An arginine stands at the start of a helix, with a second arginine beside it and an asparagine in the loop just before. This positively charged patch belongs to the target, a bacterial protein containing a DeoR-type helix-turn-helix domain, and the binder is a nanobody of 120 residues.

Target sequence: MDMTVWLEYFVEGLTAQLAEVRERGEQAIRRDMLVKEHMLSDRQARALAHILEHGSLTIKDFEGLCPDVNRRSLQRDLKTMVDLGLIVTEGETHQLCYRLAEGN

Starting nanobody: DVQLVESGGGLVQPGGSLRLSCAASGDISSFNEMGWYRQAPGKQRELVATINSRGNTDYADSVKGRFTISRDNAKNTVYLQMNSLRPEDTAVYYCNAAEYDDYDYNTDYWGQGTLVTVSS

Folding the sequences together gives this model.
Amino acid sequence: MDMTVWLEYFVEGLTAQLAEVRERGEQAIRRDMLVKEHMLSDRQARALAHILEHGSLTIKDFEGLCPDVNRRSLQRDLKTMVDLGLIVTEGETHQLCYRLAEGN
Amino acid sequence: DVQLVESGGGLVQPGGSLRLSCAASGDISSFNEMGWYRQAPGKQRELVATINSRGNTDYADSVKGRFTISRDNAKNTVYLQMNSLRPEDTAVYYCNAAEYDDYDYNTDYWGQGTLVTVSS
């Protein structure tokens, strides 16, 4: 019986699990650095976390993260993040979403 | 078609009070948010106060503690109570109603504006 194949399978599985843990840790550190660098509010940090995890954010997503906050306030939060160069808009009016800007 | 008509503007002395009214032609409970904006000459229009369909309010820092937004669904009217008025509150005040989609698109309806002048 060739034990080398089983050992390679085991190491490959362990490597995948460790890569997943490392990626989650790297995202948390990246989020915390960007929040501190740009002095983001708690709401803006929630928006950033969503973007890092899912790749994009709509205003509907943001309302779900902050259900007691008026949309105008949430739109202002996102505009500030765009003005800082942290995120960019993508798409047109009825498809508009927000993504992390290049270089972050 | 939605029409918004502001009233209650005028000339008032510093420290005085005014109440602005915004009467809507349609049912105001159907809007996601209503509010008041103002524009002084040569300046950009700025948010003053908003109220959403759940009753949550938001205010510009410059007016907190002095201005109160409210709504009366039975009268289809939104109010702005302005107390302790200052010369820097001088502006044309606009009523706004907004309908939202799932994206960053708002359909906004605006009134004609009502002038508020705060001067001795």

All structures and outcomes here are computed, with each replacement judged from a predicted interface rather than a measurement. Numbering runs sequentially along each chain, without an antibody scheme, and residues are the binder's unless marked as the target's. Each candidate is built on the reference, the best design so far, and takes its place only by improving on it. The first reference is the starting nanobody, which has no reliably modelled position on the target.

What does p.Thr57Glu/p.Asp101Tyr do? It is predicted to be beneficial and becomes the reference. A defined complex appears, with Glu57 in CDR2 grazing target Asn70 and the backbone of Tyr101 in CDR3 hydrogen-bonding to target Arg71. Neither contact obviously needs the new side chain, and the credit cannot yet be divided.

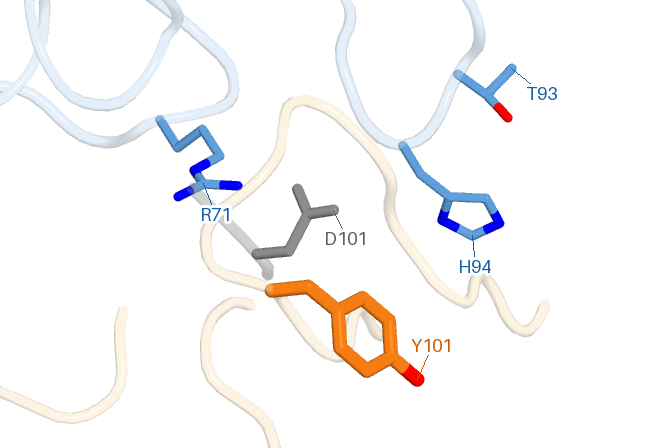
p.Asp101Tyr near target Arg71, Thr93 and His94, with the old side chain gray, the new one orange and target residues blue. Dashes in these pictures mark polar contacts in a single prediction; the text goes by what most predictions agree on, which may be fewer bonds.

How does p.Asn56Gln/p.Tyr103Phe fare? The pair is predicted to be strongly deleterious, leaving no dependable complex. In the reference, Asn56 in CDR2 hydrogen-bonds to target Asn70 and the backbone of target Asp68, while Tyr103 in CDR3 rests against target His94 and bonds through its backbone to target Arg71. Glutamine may be too long for those CDR2 bonds, but the lost tyrosine hydroxyl could also contribute.

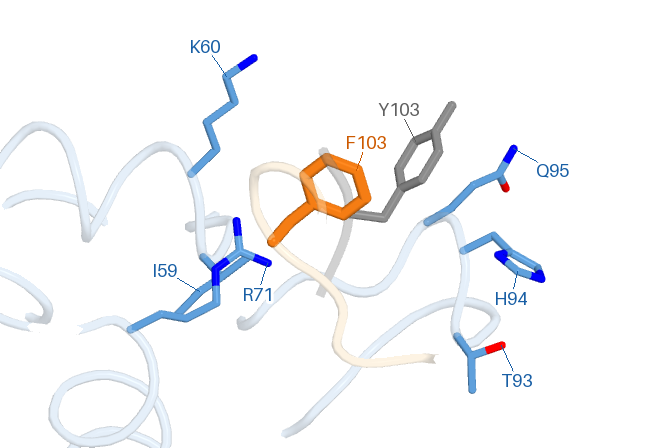
p.Tyr103Phe laid onto the earlier pose, near target Lys60, Arg71 and His94.

What about p.Tyr101Ile? This replacement is predicted to be deleterious. Tyr101 offers target Arg71 a backbone hydrogen bond, which isoleucine could in principle keep, yet the binder's placement becomes uncertain. Perhaps a side chain that branches so near the backbone disfavors the required loop shape.

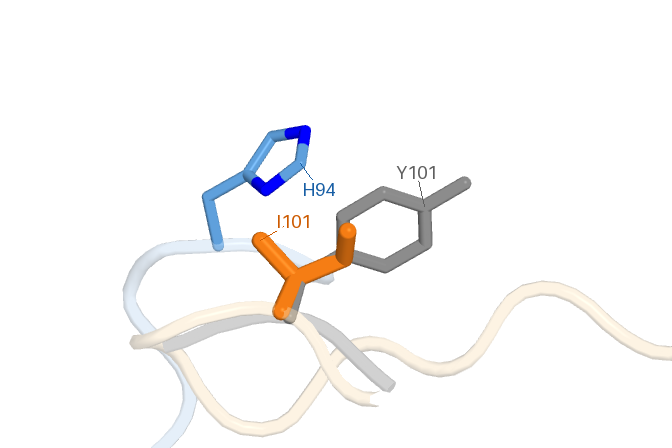
p.Tyr101Ile beside target His94.

And p.Tyr103Asn? The prediction is neutral, so the reference stays. Like tyrosine, asparagine lies against target His94 and keeps the backbone bond to target Arg71, and it adds a hydrogen bond to the backbone of target His94. A small polar group can apparently stand in for the ring.

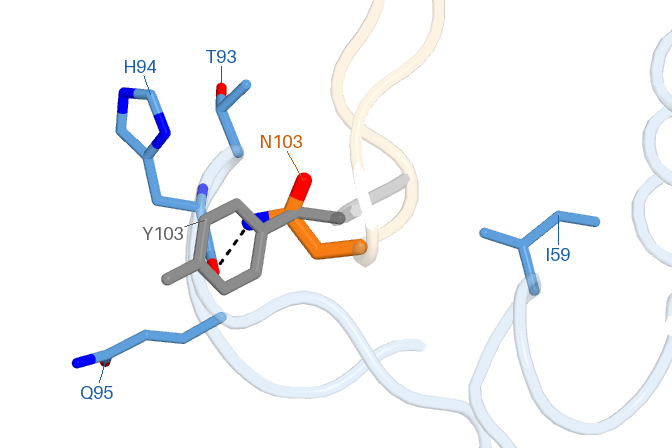
p.Tyr103Asn among target Ile59, Thr93, His94 and Gln95.

What follows from p.Glu33Asn/p.Tyr103Gln? A strongly deleterious effect is predicted, with no trustworthy placement. Glu33 in CDR1 normally nestles against target Asn70 and Arg72 and hydrogen-bonds to the backbone of target Arg71 and Arg72. An acid suits the exposed backbone NH groups at the start of a helix, and asparagine is shorter and uncharged. That is a plausible cause, although Gln103, which replaces the ring against target His94, is not tested separately.

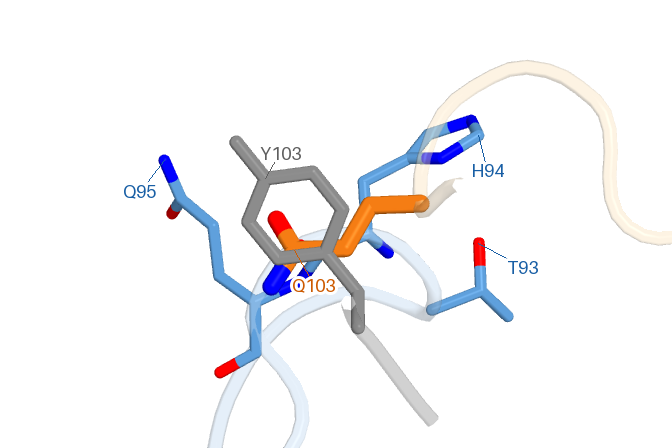
p.Tyr103Gln laid onto the earlier pose, beside target Thr93, His94 and Gln95.

What happens with p.Tyr100Lys? It is predicted to be strongly deleterious. The ring of Tyr100 in CDR3 lies against target Arg71, and with lysine the complex is no longer well defined. Aromatic rings pair well with arginine, whereas lysine probably both removes that surface and brings a repelling charge.

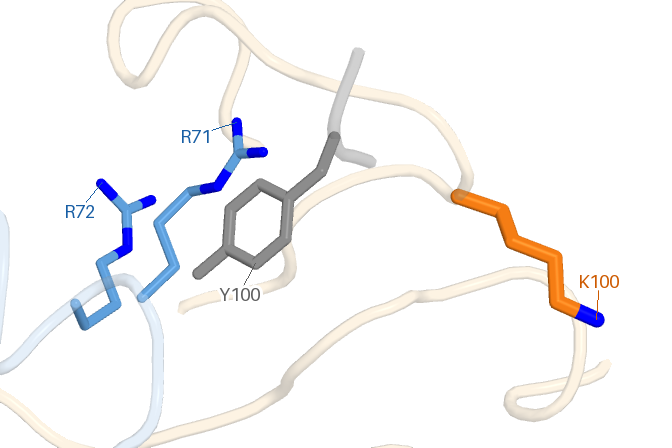
p.Tyr100Lys laid onto the earlier pose, near target Arg71 and Arg72.

Where does p.Asp102Gln/p.Tyr105Phe lead? This CDR3 pair is predicted to be strongly deleterious, and no convincing arrangement emerges. In the reference, Asp102 forms a salt bridge with target Lys60, and Tyr105 leans on target Thr93 and His94. Glutamine cannot supply the charge, while phenylalanine keeps the ring, so the salt bridge is the likelier loss, though unproven.

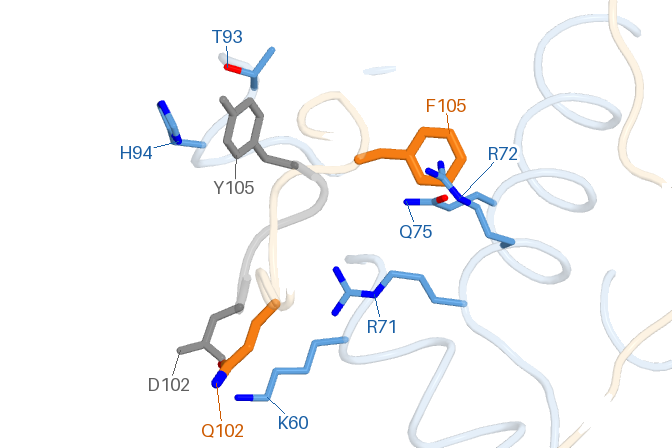
p.Asp102Gln/p.Tyr105Phe laid onto the earlier pose, near target Lys60, Arg71, Thr93 and His94.

What is the effect of p.Tyr103Asn/p.Asn106Asp? It is predicted to be beneficial, and both replacements are carried forward. Asn106 in CDR3 only brushes the target, but Asp106 forms salt bridges with target Arg71 and Arg72 and a hydrogen bond with target Gln75. Asn103 lies against target Thr58, His94 and Leu96, while Thr50 and Asn96 let go of target Arg72. Since p.Tyr103Asn alone is neutral, the new charge facing the arginines probably drives the gain.

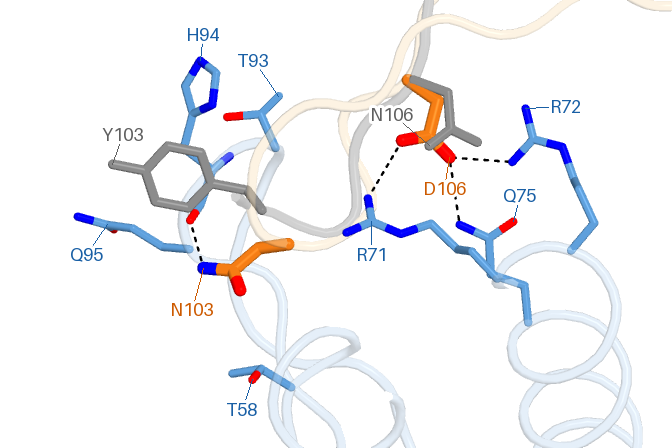
p.Tyr103Asn/p.Asn106Asp near target Arg71, Arg72, Gln75 and His94.

How does p.Asn103Tyr/p.Asp104Gly compare? It is predicted to be neutral and is not kept. Tyrosine still meets target Thr58 and His94, but loses target Leu96 and the bond to the backbone of target His94. Asp104 in CDR3 sits against target Ile59, Gln75 and Leu96 and hydrogen-bonds to target Gln75 and Tyr98, whereas glycine makes only glancing contact. Either both replacements matter little or their effects cancel.

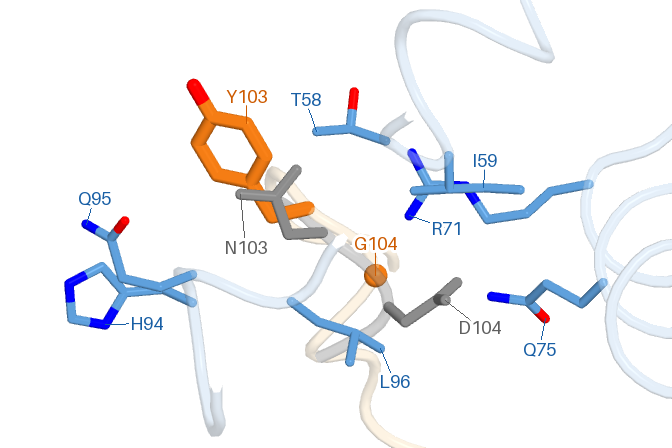
p.Asn103Tyr/p.Asp104Gly near target Thr58, Ile59, Gln75, His94 and Leu96.

What does p.Glu57Thr change? The reversion is predicted to be deleterious. Both side chains merely skim target Asn70, but with threonine, Asn56 and Asp58 lose hydrogen bonds to that target residue. Glutamate seems to act indirectly, perhaps by positioning CDR2 or adding negative charge near a basic surface.

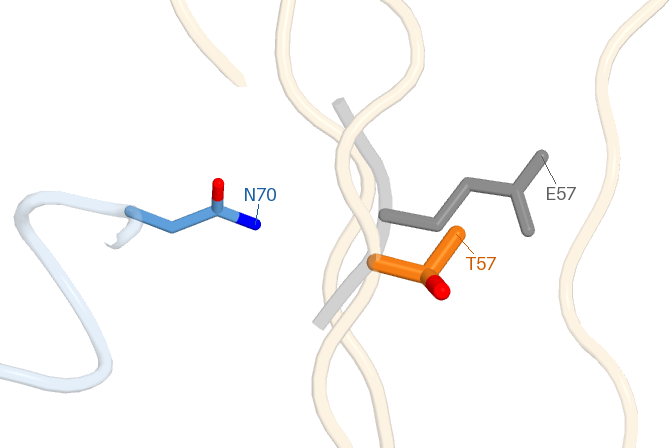
p.Glu57Thr beside target Asn70.

And p.Asp104Gly by itself? Here the prediction is beneficial, giving a new reference. The aspartate's bonds to target Gln75 and Tyr98 disappear, and contacts of Asn103 with target His94 and of Tyr105 with target Thr93 go too. In exchange, the Asn103 backbone hydrogen-bonds to target Gln95 and to the backbone of target Leu96, and Tyr105 settles against target Gln95. Glycine's flexibility probably lets CDR3 fit this target loop more closely. The same glycine brings no gain alongside Tyr103, so asparagine is now the favored neighbor.

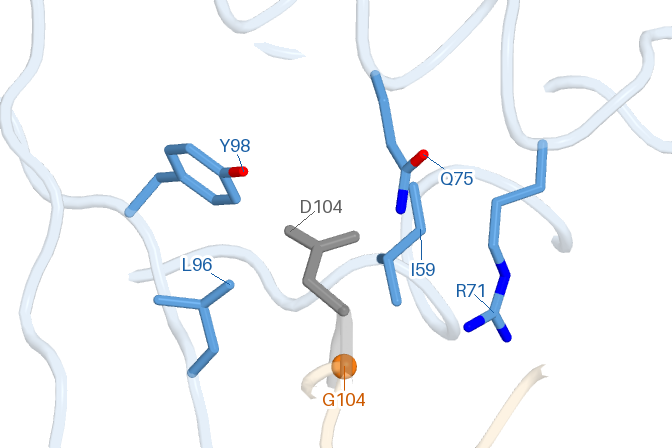
p.Asp104Gly among target Ile59, Arg71, Gln75, Leu96 and Tyr98.

What comes of p.Asp102Glu/p.Asp106Tyr? The combination is predicted to be strongly deleterious. Glu102 preserves the salt bridge to target Lys60, but Tyr106 only rests on target Arg72, giving up the aspartate's salt bridges and its bond to target Gln75. The backbone bonds from Tyr101 and Asn103 to the target also vanish. The missing charge at 106 is the readiest explanation, though the longer Glu102 may shift the loop too.

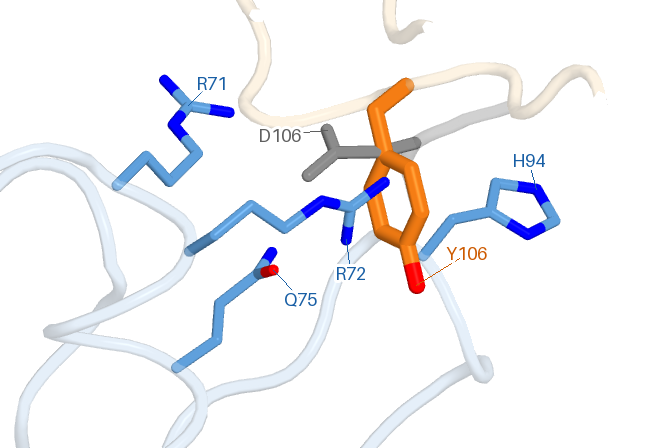
p.Asp106Tyr near target Arg71, Arg72, Gln75 and His94.

What about p.Ile51Leu/p.Tyr59Lys in CDR2? This too is predicted to be strongly deleterious. Ile51 hardly reaches target Asn70, and Leu51, Tyr59 and Lys59 make no lasting target contact, so their own contacts do not explain the result. Elsewhere, Glu33 loses its bonds to the backbone of target Arg71 and Arg72, and framework Leu47 leaves target Arg72. The binder seems to shift, and a new salt bridge from Asp58 to target Arg76 does not compensate.

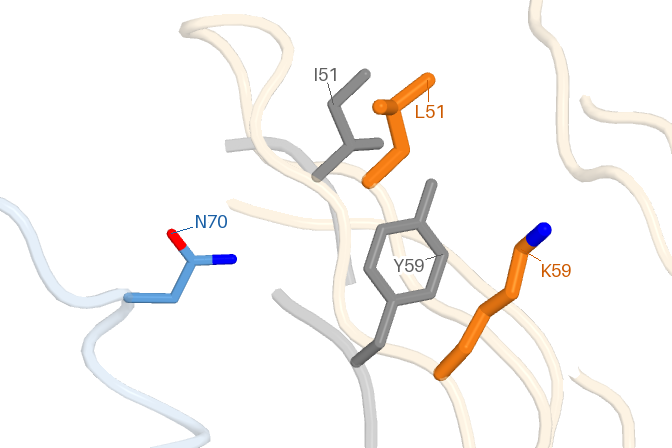
p.Ile51Leu/p.Tyr59Lys with target Asn70.

How does p.Glu57Thr/p.Tyr105Glu turn out? A strongly deleterious effect is predicted. Tyr105 lies against target Gln95 and Leu96, whereas glutamate only grazes target Thr93 and His94. With Thr57, Asn56 and Asp58 again lose bonds to target Asn70, and fresh contacts with target Arg72 and Arg76 do not make up the loss. Thr57 is already unfavorable in an earlier reference, and an acid near target Glu92 may add to the cost.

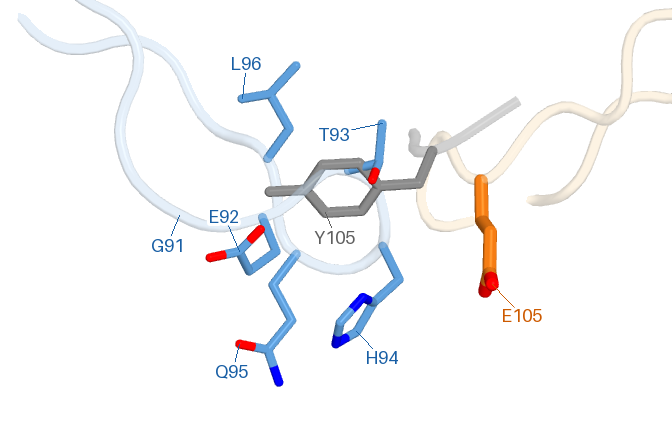
p.Tyr105Glu beside the target loop from Gly91 to Leu96.

What does p.Asp58Thr/p.Asn103His bring? It is predicted to be strongly deleterious, and the binder finds no reliable seat. In the reference, Asp58 in CDR2 hydrogen-bonds to target Ser73 and the backbone of target Asn70, while the Asn103 backbone engages target Gln95 and Leu96. Threonine lacks the carboxylate and histidine may unsettle the loop pairing, so either could be responsible.

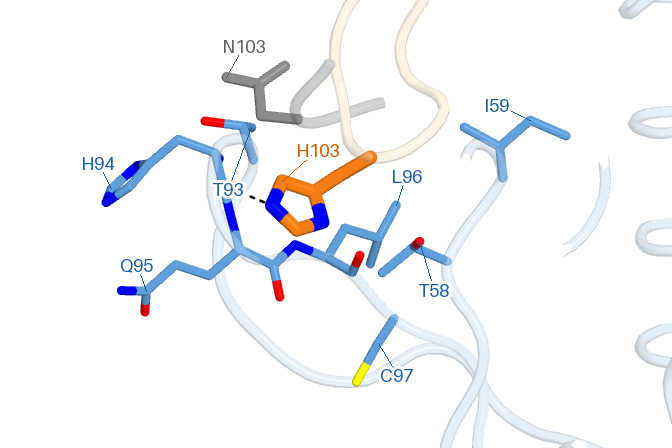
p.Asn103His near target Thr58, Ile59, His94, Gln95 and Leu96.

And p.Tyr100Pro/p.Asp106Tyr? The prediction is strongly deleterious, again without a well-defined complex. The pair removes both the ring against target Arg71 and the acid bridging target Arg71 and Arg72, and proline also restricts the backbone. Their shares cannot be separated, but the result agrees with the earlier losses involving these positions.

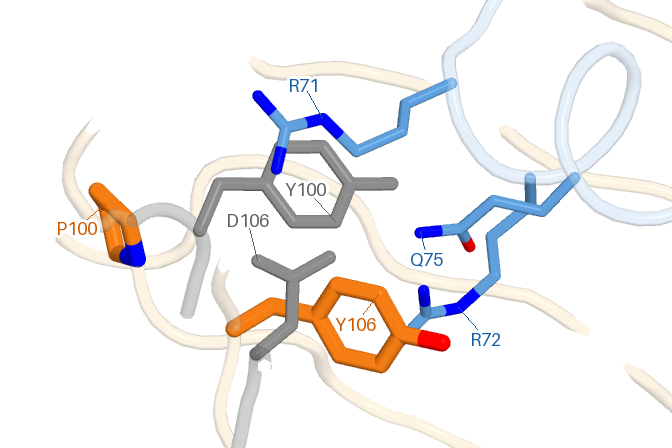
p.Tyr100Pro/p.Asp106Tyr laid onto the earlier pose, near target Arg71, Arg72 and Gln75.

What results from p.Tyr101Asp/p.Tyr105His? The pair is predicted to be beneficial and forms the new reference. Asp101, the starting residue, keeps the backbone bond to target Arg71, so that bond needs no ring. Where Tyr105 only leans on the target loop, His105 hydrogen-bonds to the backbone of target Gly91, Glu92 and His94 and lies against target Glu92 and Leu96. Asn103 regains target His94, while Asp102 fits less snugly against target Lys60 but keeps its salt bridge. The compact polar ring of histidine plausibly explains the gain, although the added negative charge may help.

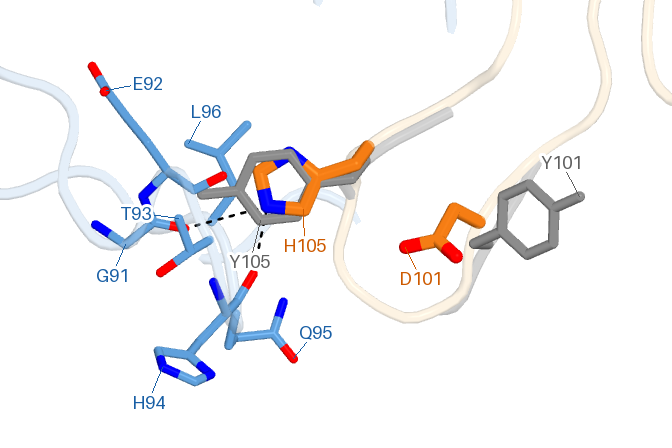
p.Tyr101Asp/p.Tyr105His with the target loop from Gly91 to Leu96.

What happens with p.Asp58Phe? It is predicted to be strongly deleterious. Phenylalanine lies against target Ser73 and Arg76 but cannot make the aspartate's hydrogen bonds to target Ser73 and Asn70. Asn56 also loses a bond to target Asn70, and Glu33 trades its bond to the backbone of target Arg71 for one to target Asn70. Nonpolar bulk appears a poor substitute in this polar network.

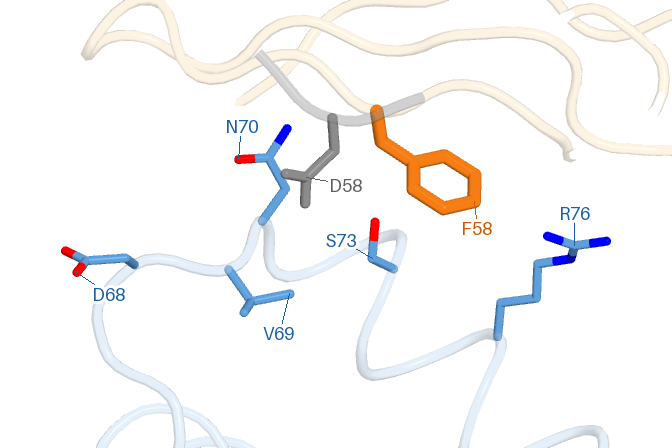
p.Asp58Phe near target Asn70, Ser73 and Arg76.

The best design is therefore the reference containing His105. It differs from the start by p.Thr57Glu/p.Tyr103Asn/p.Asp104Gly/p.Tyr105His/p.Asn106Asp and is predicted to be far better, with a confidently modelled interface.

Final nanobody: DVQLVESGGGLVQPGGSLRLSCAASGDISSFNEMGWYRQAPGKQRELVATINSRGNEDYADSVKGRFTISRDNAKNTVYLQMNSLRPEDTAVYYCNAAEYDDNGHDTDYWGQGTLVTVSS

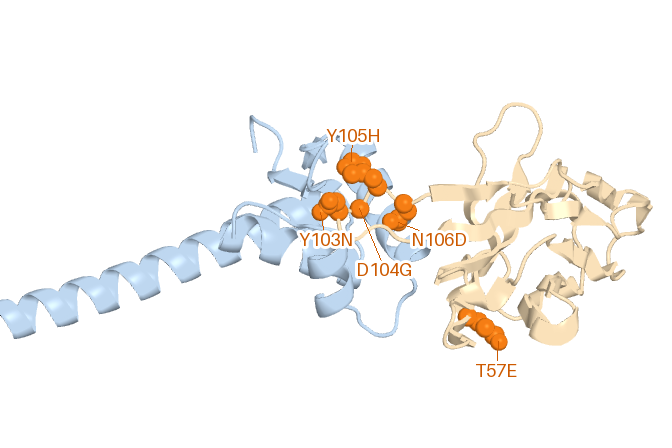
The whole final complex, with the target pale blue, the binder pale orange and side chains that differ from the start as orange spheres.

For this target, the predictions favor acids around the basic site. Asp106 bridges target Arg71 and Arg72, Asp108 also pairs with target Arg72, Asp102 meets target Lys60, and Glu33 binds the backbone at the start of the helix. An aromatic ring at 100 covers target Arg71, and Leu47 rests against target Arg72 and Arg76. Around target Asn70, the models favor short polar side chains, namely Thr50, Asn52, Asn56 and Asp58, with Glu57 in support. Along the target loop from Gly91 to Leu96, they favor Asn103, a flexible Gly104 and a hydrogen-bonding His105.

The predictions argue against lysine at 100, isoleucine at 101, threonine at 57 and phenylalanine at 58. Less certainly, because these replacements come in pairs, they discourage removing the acids at 33, 102 and 106, lengthening Asn56, putting an acid at 105, or altering Ile51 and Tyr59 together.